# A nanobody against a Bacillota acetyltransferase

The target was a ribosomal protein N-acetylase from Bacillota.

Target sequence: MDGIKNMKIETSRLIIRPYMEDDLIDCFRLMQDKELFKYLDMDVMSFEEYKGLFNWLIDSYNKGFDEDFKYSFNITLKESGAHIGWCGVGVSNCLPHYKEIYYLIGRDHWGKGYAKEATVALLEYSFNTIGLNEIAALCKLENIASKKVIENMGLKYRYMVEGLPEELDFYNGEPFFSLTKDEYIKHSI

Starting nanobody, numbered sequentially rather than by an antibody scheme: EVQLVESGGGLVQPGGSLRLSCAASGYISSDYPMGWYRQAPGKGREFVAAITWLGSTDYADSVKGRFTISRDNSKNTVYLQMNSLRAEDTAVYYCAAWNPAPVIRRYWGQGTQVTVSS

Computed backbone of the complex, before any changes:
């Protein structure tokens, strides 16, 4: 395999794959729902603005597994081809020695187990194919849905994040979760 | 700390040129997307241009063909070459950088004034 560009993860209901140029409109449309950003430090982007980010997301696949990568992937339903969200793994915004796993599912697709299905599959790929030794996640303390997704992946609570400088203050007070490859192997076999 | 420091603004006649620079430091990685916004008096802040660390560019329609964004990754610096300037290009120009994942957070510079006037 030539790194991440040819990645494709199939689950029972989902396909997870790199973004392609033809995905732009569907991905942009998903990111127009500001309710998705309730616990995130972001806002709705104009199309011109989002296209710049989208170009970066595609360019990011040129990073190798041993670099400080930040990959994001399209999630589609196998049956309909519908774009329902994204998931990814990459260098943490606030704890740069860690790789974080992250996701977003469109509101019309909540409550169907898609976040768990996608993130569990990406976790396996990240440990077994990318070869990460530890994977982290953070979420707002009050974000119960994300906390359950993190715990369902088998990540373990470690500590509350604190003491970050002002530009990273958004992350202060978030619980930090992680899972080592050794812990993953013990529980998956 | 995160810092975006713009320079190169000024007064110029219609049809003239200016080159803006923005140096990034702190938690802004050299592979973050960077770009420019502008804000004219009494108006909202609008997108001008963006560039990835691999050189993929995107421009607002109003500036295509007149403005060119470029980047020197070794200096973590982005540039905006503004040619054929018009009165409507008068604005405060803000450098921006995005943390592109998992949370899309924008970082802003202090802005530099560009005035196009005879």
């Amino acid at each position: 395999m030539d790194g991440i560009k040819n990645m494709k993860i199939e689950t029972s209901r989902l396909i997870i794959r790199p973004y392609m140029e033809d995905d732009l409109i569907d991905c942009f449309r998903l990111m127009q729902d500001k309710e998705l950003f309730k616990y995130l430090d972001m806002d709705v982007m104009s199309f011109e603005e989002y296209k710049g980010l989208f170009n970066w997301l595609i360019d990011s696949y040129n990073k190798g597994f041993d670099e400080d990568f930040k990959y994001s992937f399209n999630i589609t339903l196998k049956e309909s081809g519908a774009h329902i969200g994204w998931c990814g793994v990459g260098v943490s915004n606030c704890l740069p020695h860690y790789k974080e796993i992250y996701y977003l599912i469109g509101r019309d697709h909540w409550g169907k187990g898609y976040a768990k299905e996608a993130t569990v599959a990406l976790l396996e790929y990240s440990f077994n194919t990318i070869g990460l030794n530890e994977i982290a996640a953070l979420c707002k303390l009050e974000n119960i849905a994300s906390k359950k997704v993190i715990e369902n992946m088998g990540l373990k609570y470690r500590y509350m994040v604190e003491g970050l400088p002002e530009e990273l203050d958004f992350y202060n007070g978030e619980p930090f979760f992680s899972l080592t490859k050794d812990e993953y192997i013990k529980h998956s076999i | 700390e995160v810092q975006l420091v713009e320079s190169g603004g000024g007064l110029v006649q219609p049809g003239g040129s200016l080159r803006l620079s923005c140096a990034a430091s702190g938690y802004i990685s050299s592979d973050y997307p960077m770009g420019w916004y502008r804000q004219a008096p009494g108006k909202g802040r609008e997108f001008v241009a963006a560039i990835t660390w691999l050189g993929s560019t995107d421009y607002a329609d109003s500036v295509k063909g007149r403005f060119t964004i470029s980047r020197d990754n070794s200096k973590n610096t982005v540039y905006l070459q503004m040619n054929s300037l018009r009165a409507e290009d008068t604005a405060v120009y803000y450098c921006a950088a995005w943390n592109p994942a998992p949370v899309i957070r924008r970082y802003w510079g202090q802005g530099t004034q560009v005035t196009v006037s005879s």

All structures and binding outcomes described here were predicted by computation, and none came from an experiment.

## The loops around target Gly52 and Trp56

With Pro33Leu in CDR1, the binder was predicted to far outbind the starting design. Proline had rested against target Trp56, whereas leucine also reached Gly52, and binder Pro100 gained contact with target Leu53. The larger aliphatic side chain probably filled space that glycine left open on the helix. This mutant became the running best.

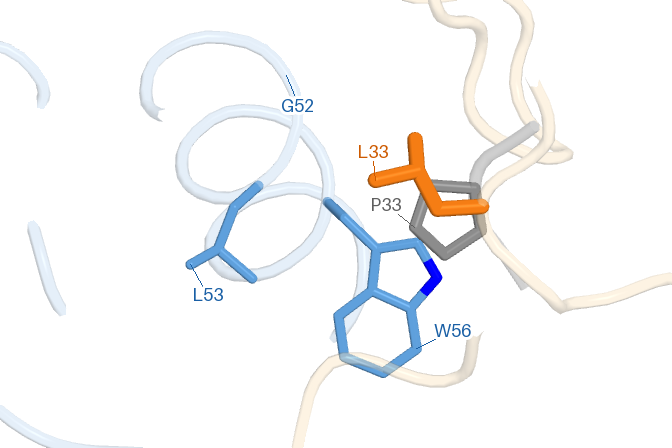
Pro33Leu beside target Gly52, Leu53 and Trp56, with the old side chain gray, the new orange and the target residues blue. The close-ups each come from a single predicted structure, whose polar contacts are dashed; only those that persist from model to model count as bonds in the text.

For Asp58Asn in CDR2 with Pro100Met in CDR3, the prediction was weaker binding than the running best. Residue 58 moved its hydrogen bond from the target backbone at Gly52 to that at Glu48. Methionine kept proline's partners, but binder Leu33 and Trp53 both lost target Trp56, a plausible cost.

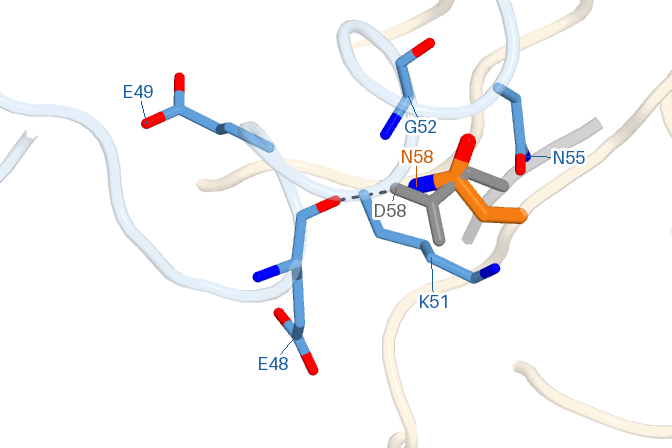
Asp58Asn beside target Glu48, Glu49, Lys51, Gly52 and Asn55.

Modelled binding of the Pro100Met single mutant was severely impaired. Proline had lain against target Leu53 and Trp56, but the mutant could not be placed reliably, leaving no contacts to explain the loss.

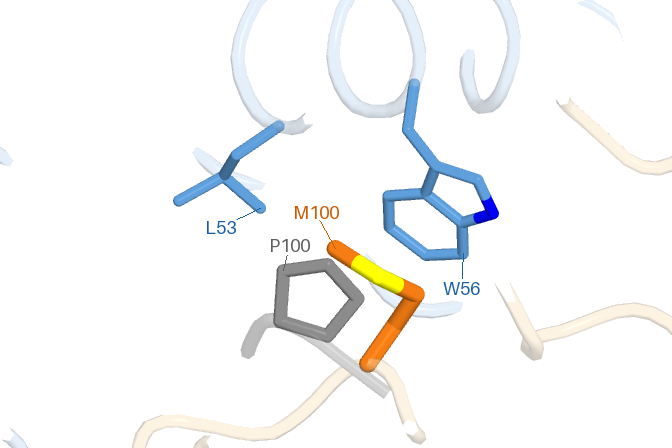
Pro100Met with target Leu53 and Trp56.

The computed verdict on Asp31Glu in CDR1 was reduced binding. Both acids formed a salt bridge with target Lys63 and a backbone hydrogen bond to Trp56, so the contacts did not explain why the longer one fared worse.

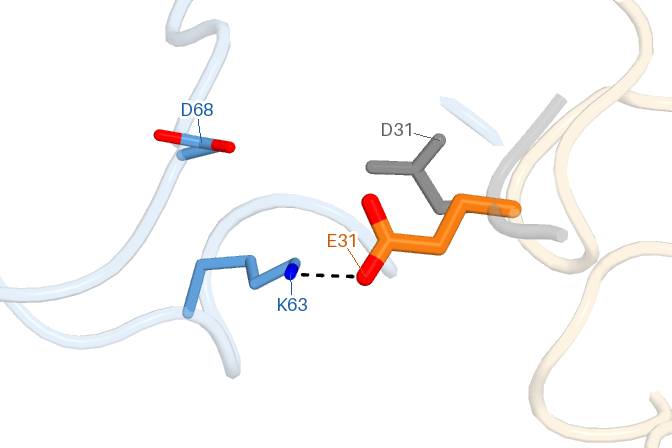
Asp31Glu near target Lys63 and Asp68.

## Along the helix from target Glu48 to Asn62

Carrying Leu33Pro, Leu54Glu, Asp58Ser and Trp98Tyr, the binder was predicted to fall far short of the running best. Pro33 and Ser58 both gave up target Gly52, the serine bonding to Glu48 instead. In CDR2, Glu54 lost target Asn62 and set a negative charge beside Asp59. Lost packing and repulsion may both have contributed.

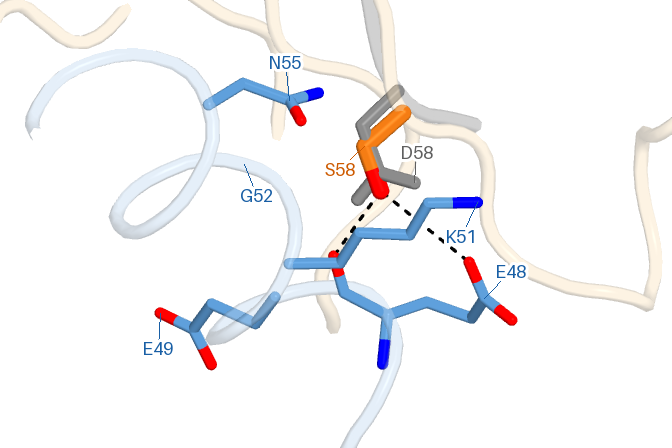
Asp58Ser beside target Glu48, Glu49, Lys51, Gly52 and Asn55.

For Asp31Lys, Thr57Ser, Trp98Gly and Pro100Tyr together, the prediction was greatly weakened binding. No dependable bound arrangement emerged. Lysine replaced the acid that had paired with target Lys63 and might have repelled it, but no single swap could be blamed.

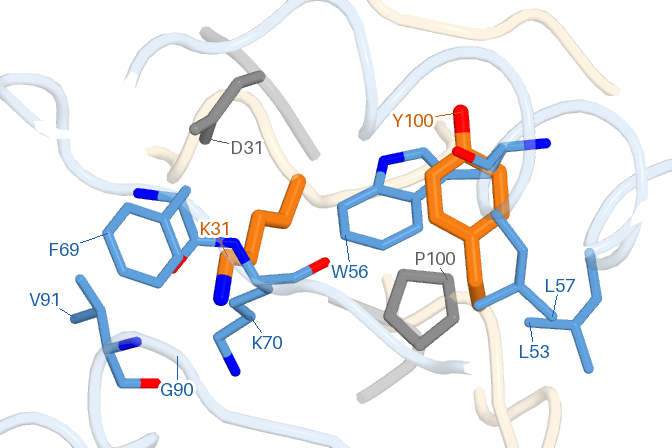
Pro100Tyr and Asp31Lys laid onto the earlier design's pose, near target Leu53, Trp56, Phe69 and Lys70.

Modelled binding of the mutant with Ala50Ser, Leu54Met, Asp58Asn and Pro100Met was improved, and all four swaps were carried forward. Ser50 in CDR2 newly grazed target Gly52, while Met54 kept leucine's contacts. Asn58 bonded to the backbone of target Glu48, this time without losing Gly52. Met100, which unlike proline has a backbone NH, made a backbone hydrogen bond to target Lys70 as binder Ala101 lost its own. Since the last two swaps had failed as a pair, their effect apparently depended on Ser50, Met54 or both.

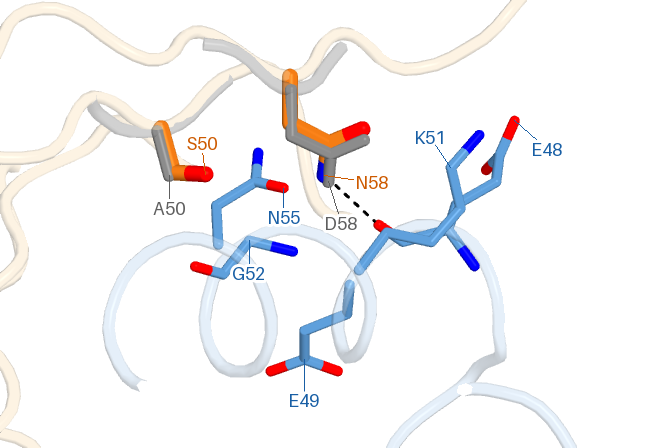
Asp58Asn and Ala50Ser near target Glu48, Lys51, Gly52 and Asn55.

The computed verdict on Leu33Phe with Tyr107Leu in CDR3 was sharply reduced binding. Phenylalanine touched the same residues as leucine, and position 107 lost faint contact with target Glu167 and Leu168. Binder Asp31 also lost its salt bridge to target Lys63, perhaps because the bulkier ring displaced CDR1.

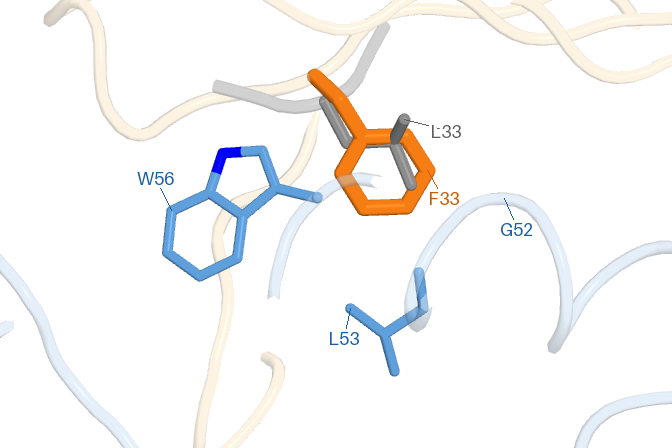
Leu33Phe beside target Gly52, Leu53 and Trp56.

## The helix face and the patch around target Met45

With Leu33Met, Ser56Thr, Ile104Asp and Arg106Ser in place, the binder was expected to underperform the running best. The first two swaps preserved their contacts. In CDR3, Asp104 abandoned isoleucine's packing against target Met42 and Leu53, and Ser106 lost arginine's salt bridges to target Asp43 and Glu49. A more negative loop probably suited this acidic, partly hydrophobic patch poorly.

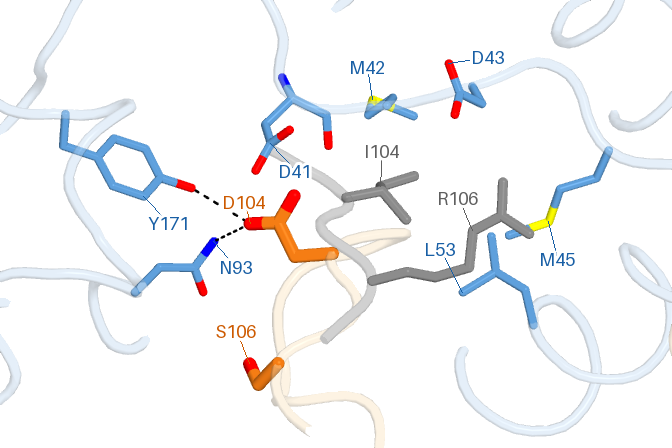
Ile104Asp and Arg106Ser near target Asp41, Met42, Asp43 and Leu53.

For Trp53Thr in CDR2 with Tyr107Trp, the prediction was much weaker binding. The indole at 53 had spanned target Trp56, Asp59, Ser60 and Lys63, and the small threonine held none of them. That seemed the likelier cause, although Trp107 also found no lasting partner.

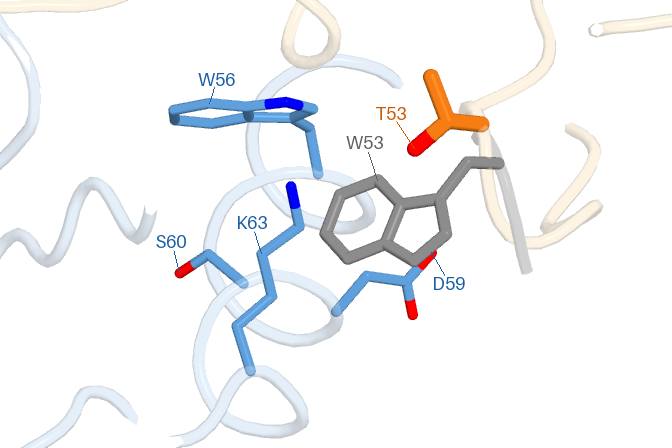
Trp53Thr with target Trp56, Asp59, Ser60 and Lys63.

Modelled binding of the mutant with Tyr27His in CDR1 and Trp98Tyr in CDR3 was improved, making it the running best. Tryptophan had only brushed target Met45, whereas tyrosine settled against Met45 and Leu53 and hydrogen-bonded to Glu49. His27 kept target Glu167 but lost Pro165 and Leu168. The contacts pointed to Tyr98, though it was never tested alone and had not rescued the earlier mutant containing it.

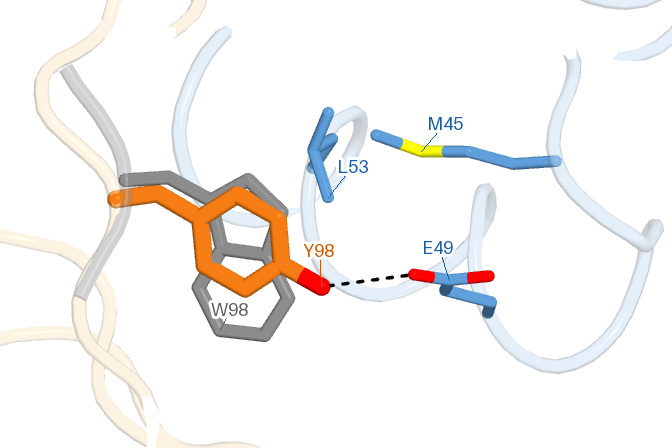
Trp98Tyr beside target Met45, Glu49 and Leu53.

The computed verdict on Thr52Val in CDR2 with Tyr98Val was greatly reduced binding. Val52 packed as threonine had, but could not hydrogen-bond to target Asp59. Val98 retained target Leu53 while losing Met45 and the bond to Glu49. Each swap removed a bonded hydroxyl, and either could have mattered.

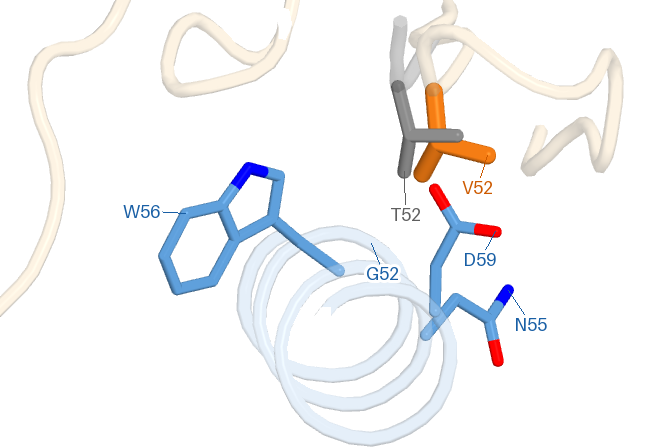
Thr52Val beside target Gly52, Asn55, Trp56 and Asp59.

## Around target Lys70, Asn55 and Glu49

With His27Tyr, Leu33Met, Asn99His and Tyr107Met, the binder was predicted to trail the running best. Met33 kept leucine's partners, but the other three new residues made no stable contact. In CDR3, His99 forfeited asparagine's hydrogen bond to target Lys70 and its packing against Asn93, one of several possible causes.

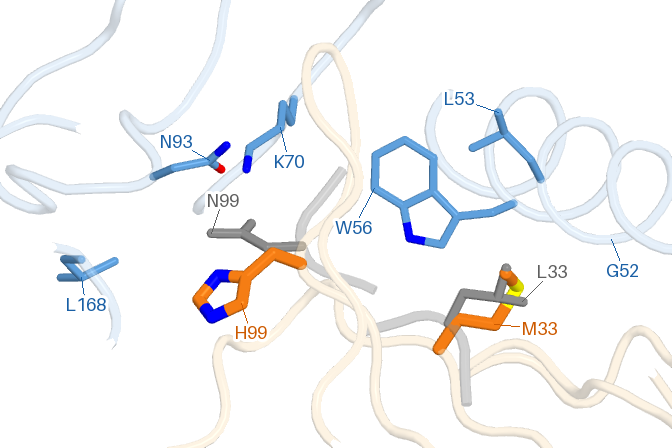
Leu33Met and Asn99His near target Gly52, Trp56, Lys70 and Asn93.

For Tyr32His in CDR1 with Thr57Phe in CDR2, the prediction was essentially unchanged binding, and neither was kept. Residue 32 still only skimmed target Trp56. Residue 57 bonded to target Asn55 through its backbone, which probably explained its tolerance of a very different side chain.

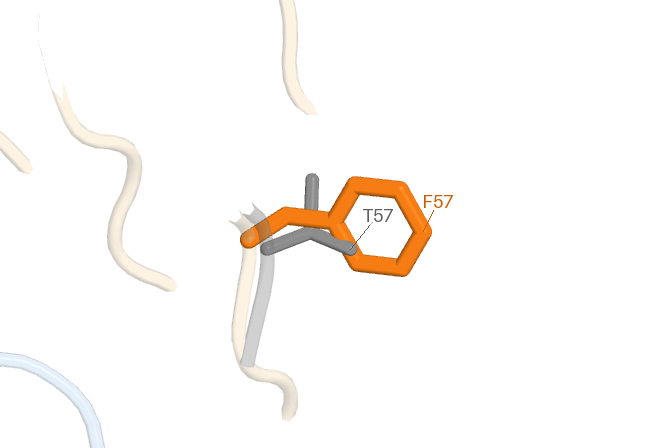
Thr57Phe, with no target residue close enough to be drawn.

Modelled binding of the Tyr98Arg mutant was severely impaired. Arginine gained a salt bridge to target Glu49 but surrendered Met45 and Leu53, and binder Trp53 lost most of its packing. Charge pairing apparently could not replace a well-fitted ring.

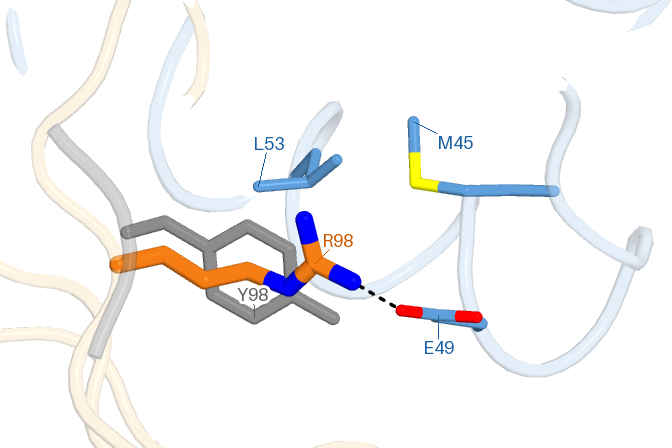
Tyr98Arg beside target Met45, Glu49 and Leu53.

The computed verdict on Ser56Asn in CDR2 was roughly unchanged binding, so serine stayed. Asparagine preserved the hydrogen bond to target Asp59 while losing contact with Asn55, suggesting that the latter mattered little.

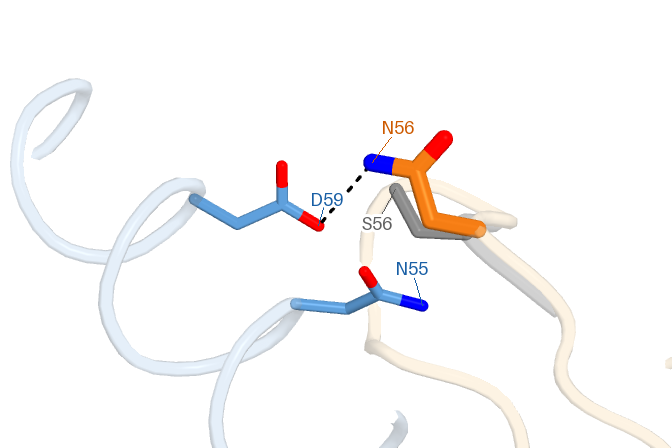
Ser56Asn beside target Asn55 and Asp59.

## The whole interface

The best design combined Tyr27His, Pro33Leu, Ala50Ser, Leu54Met, Asp58Asn, Trp98Tyr and Pro100Met, and was predicted to bind far better than the start.

Final sequence: EVQLVESGGGLVQPGGSLRLSCAASGHISSDYLMGWYRQAPGKGREFVASITWMGSTNYADSVKGRFTISRDNSKNTVYLQMNSLRAEDTAVYYCAAYNMAPVIRRYWGQGTQVTVSS

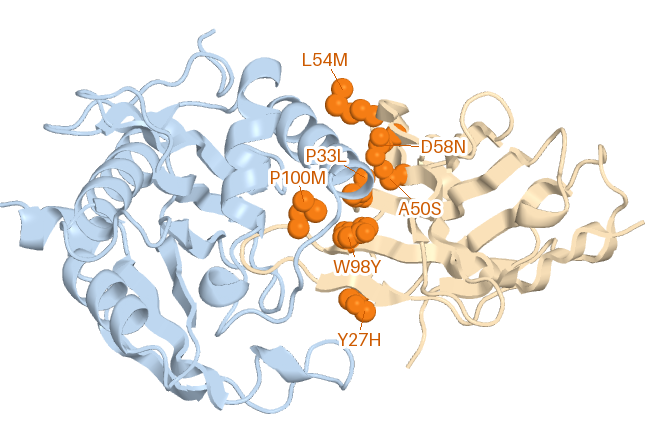
The final complex, with the target pale blue, the binder pale orange and side chains differing from the start as orange spheres.

The predictions favored close hydrophobic cover of target Met45, Gly52, Leu53 and Trp56. On the binder, that meant leucine at 33, the clearest single gain, along with tryptophan at 53, tyrosine at 98 and isoleucine at 104. Methionine at 100 was favored only alongside changes in CDR2.

Around this core, the favored designs matched polar partners: binder Thr52 and a hydrogen-bond donor at 56 with target Asp59, binder Asp31 with target Lys63, binder Asn99 with target Lys70, and binder Arg105 and Arg106 with target Asp41 and Glu49.

Single swaps argued against glutamate at binder position 31 and arginine at 98. Combined swaps argued, less certainly, against phenylalanine at 33, a small residue at 53, acids at 54 or 104, and removing the hydroxyl at 52 or the positive charge at 106.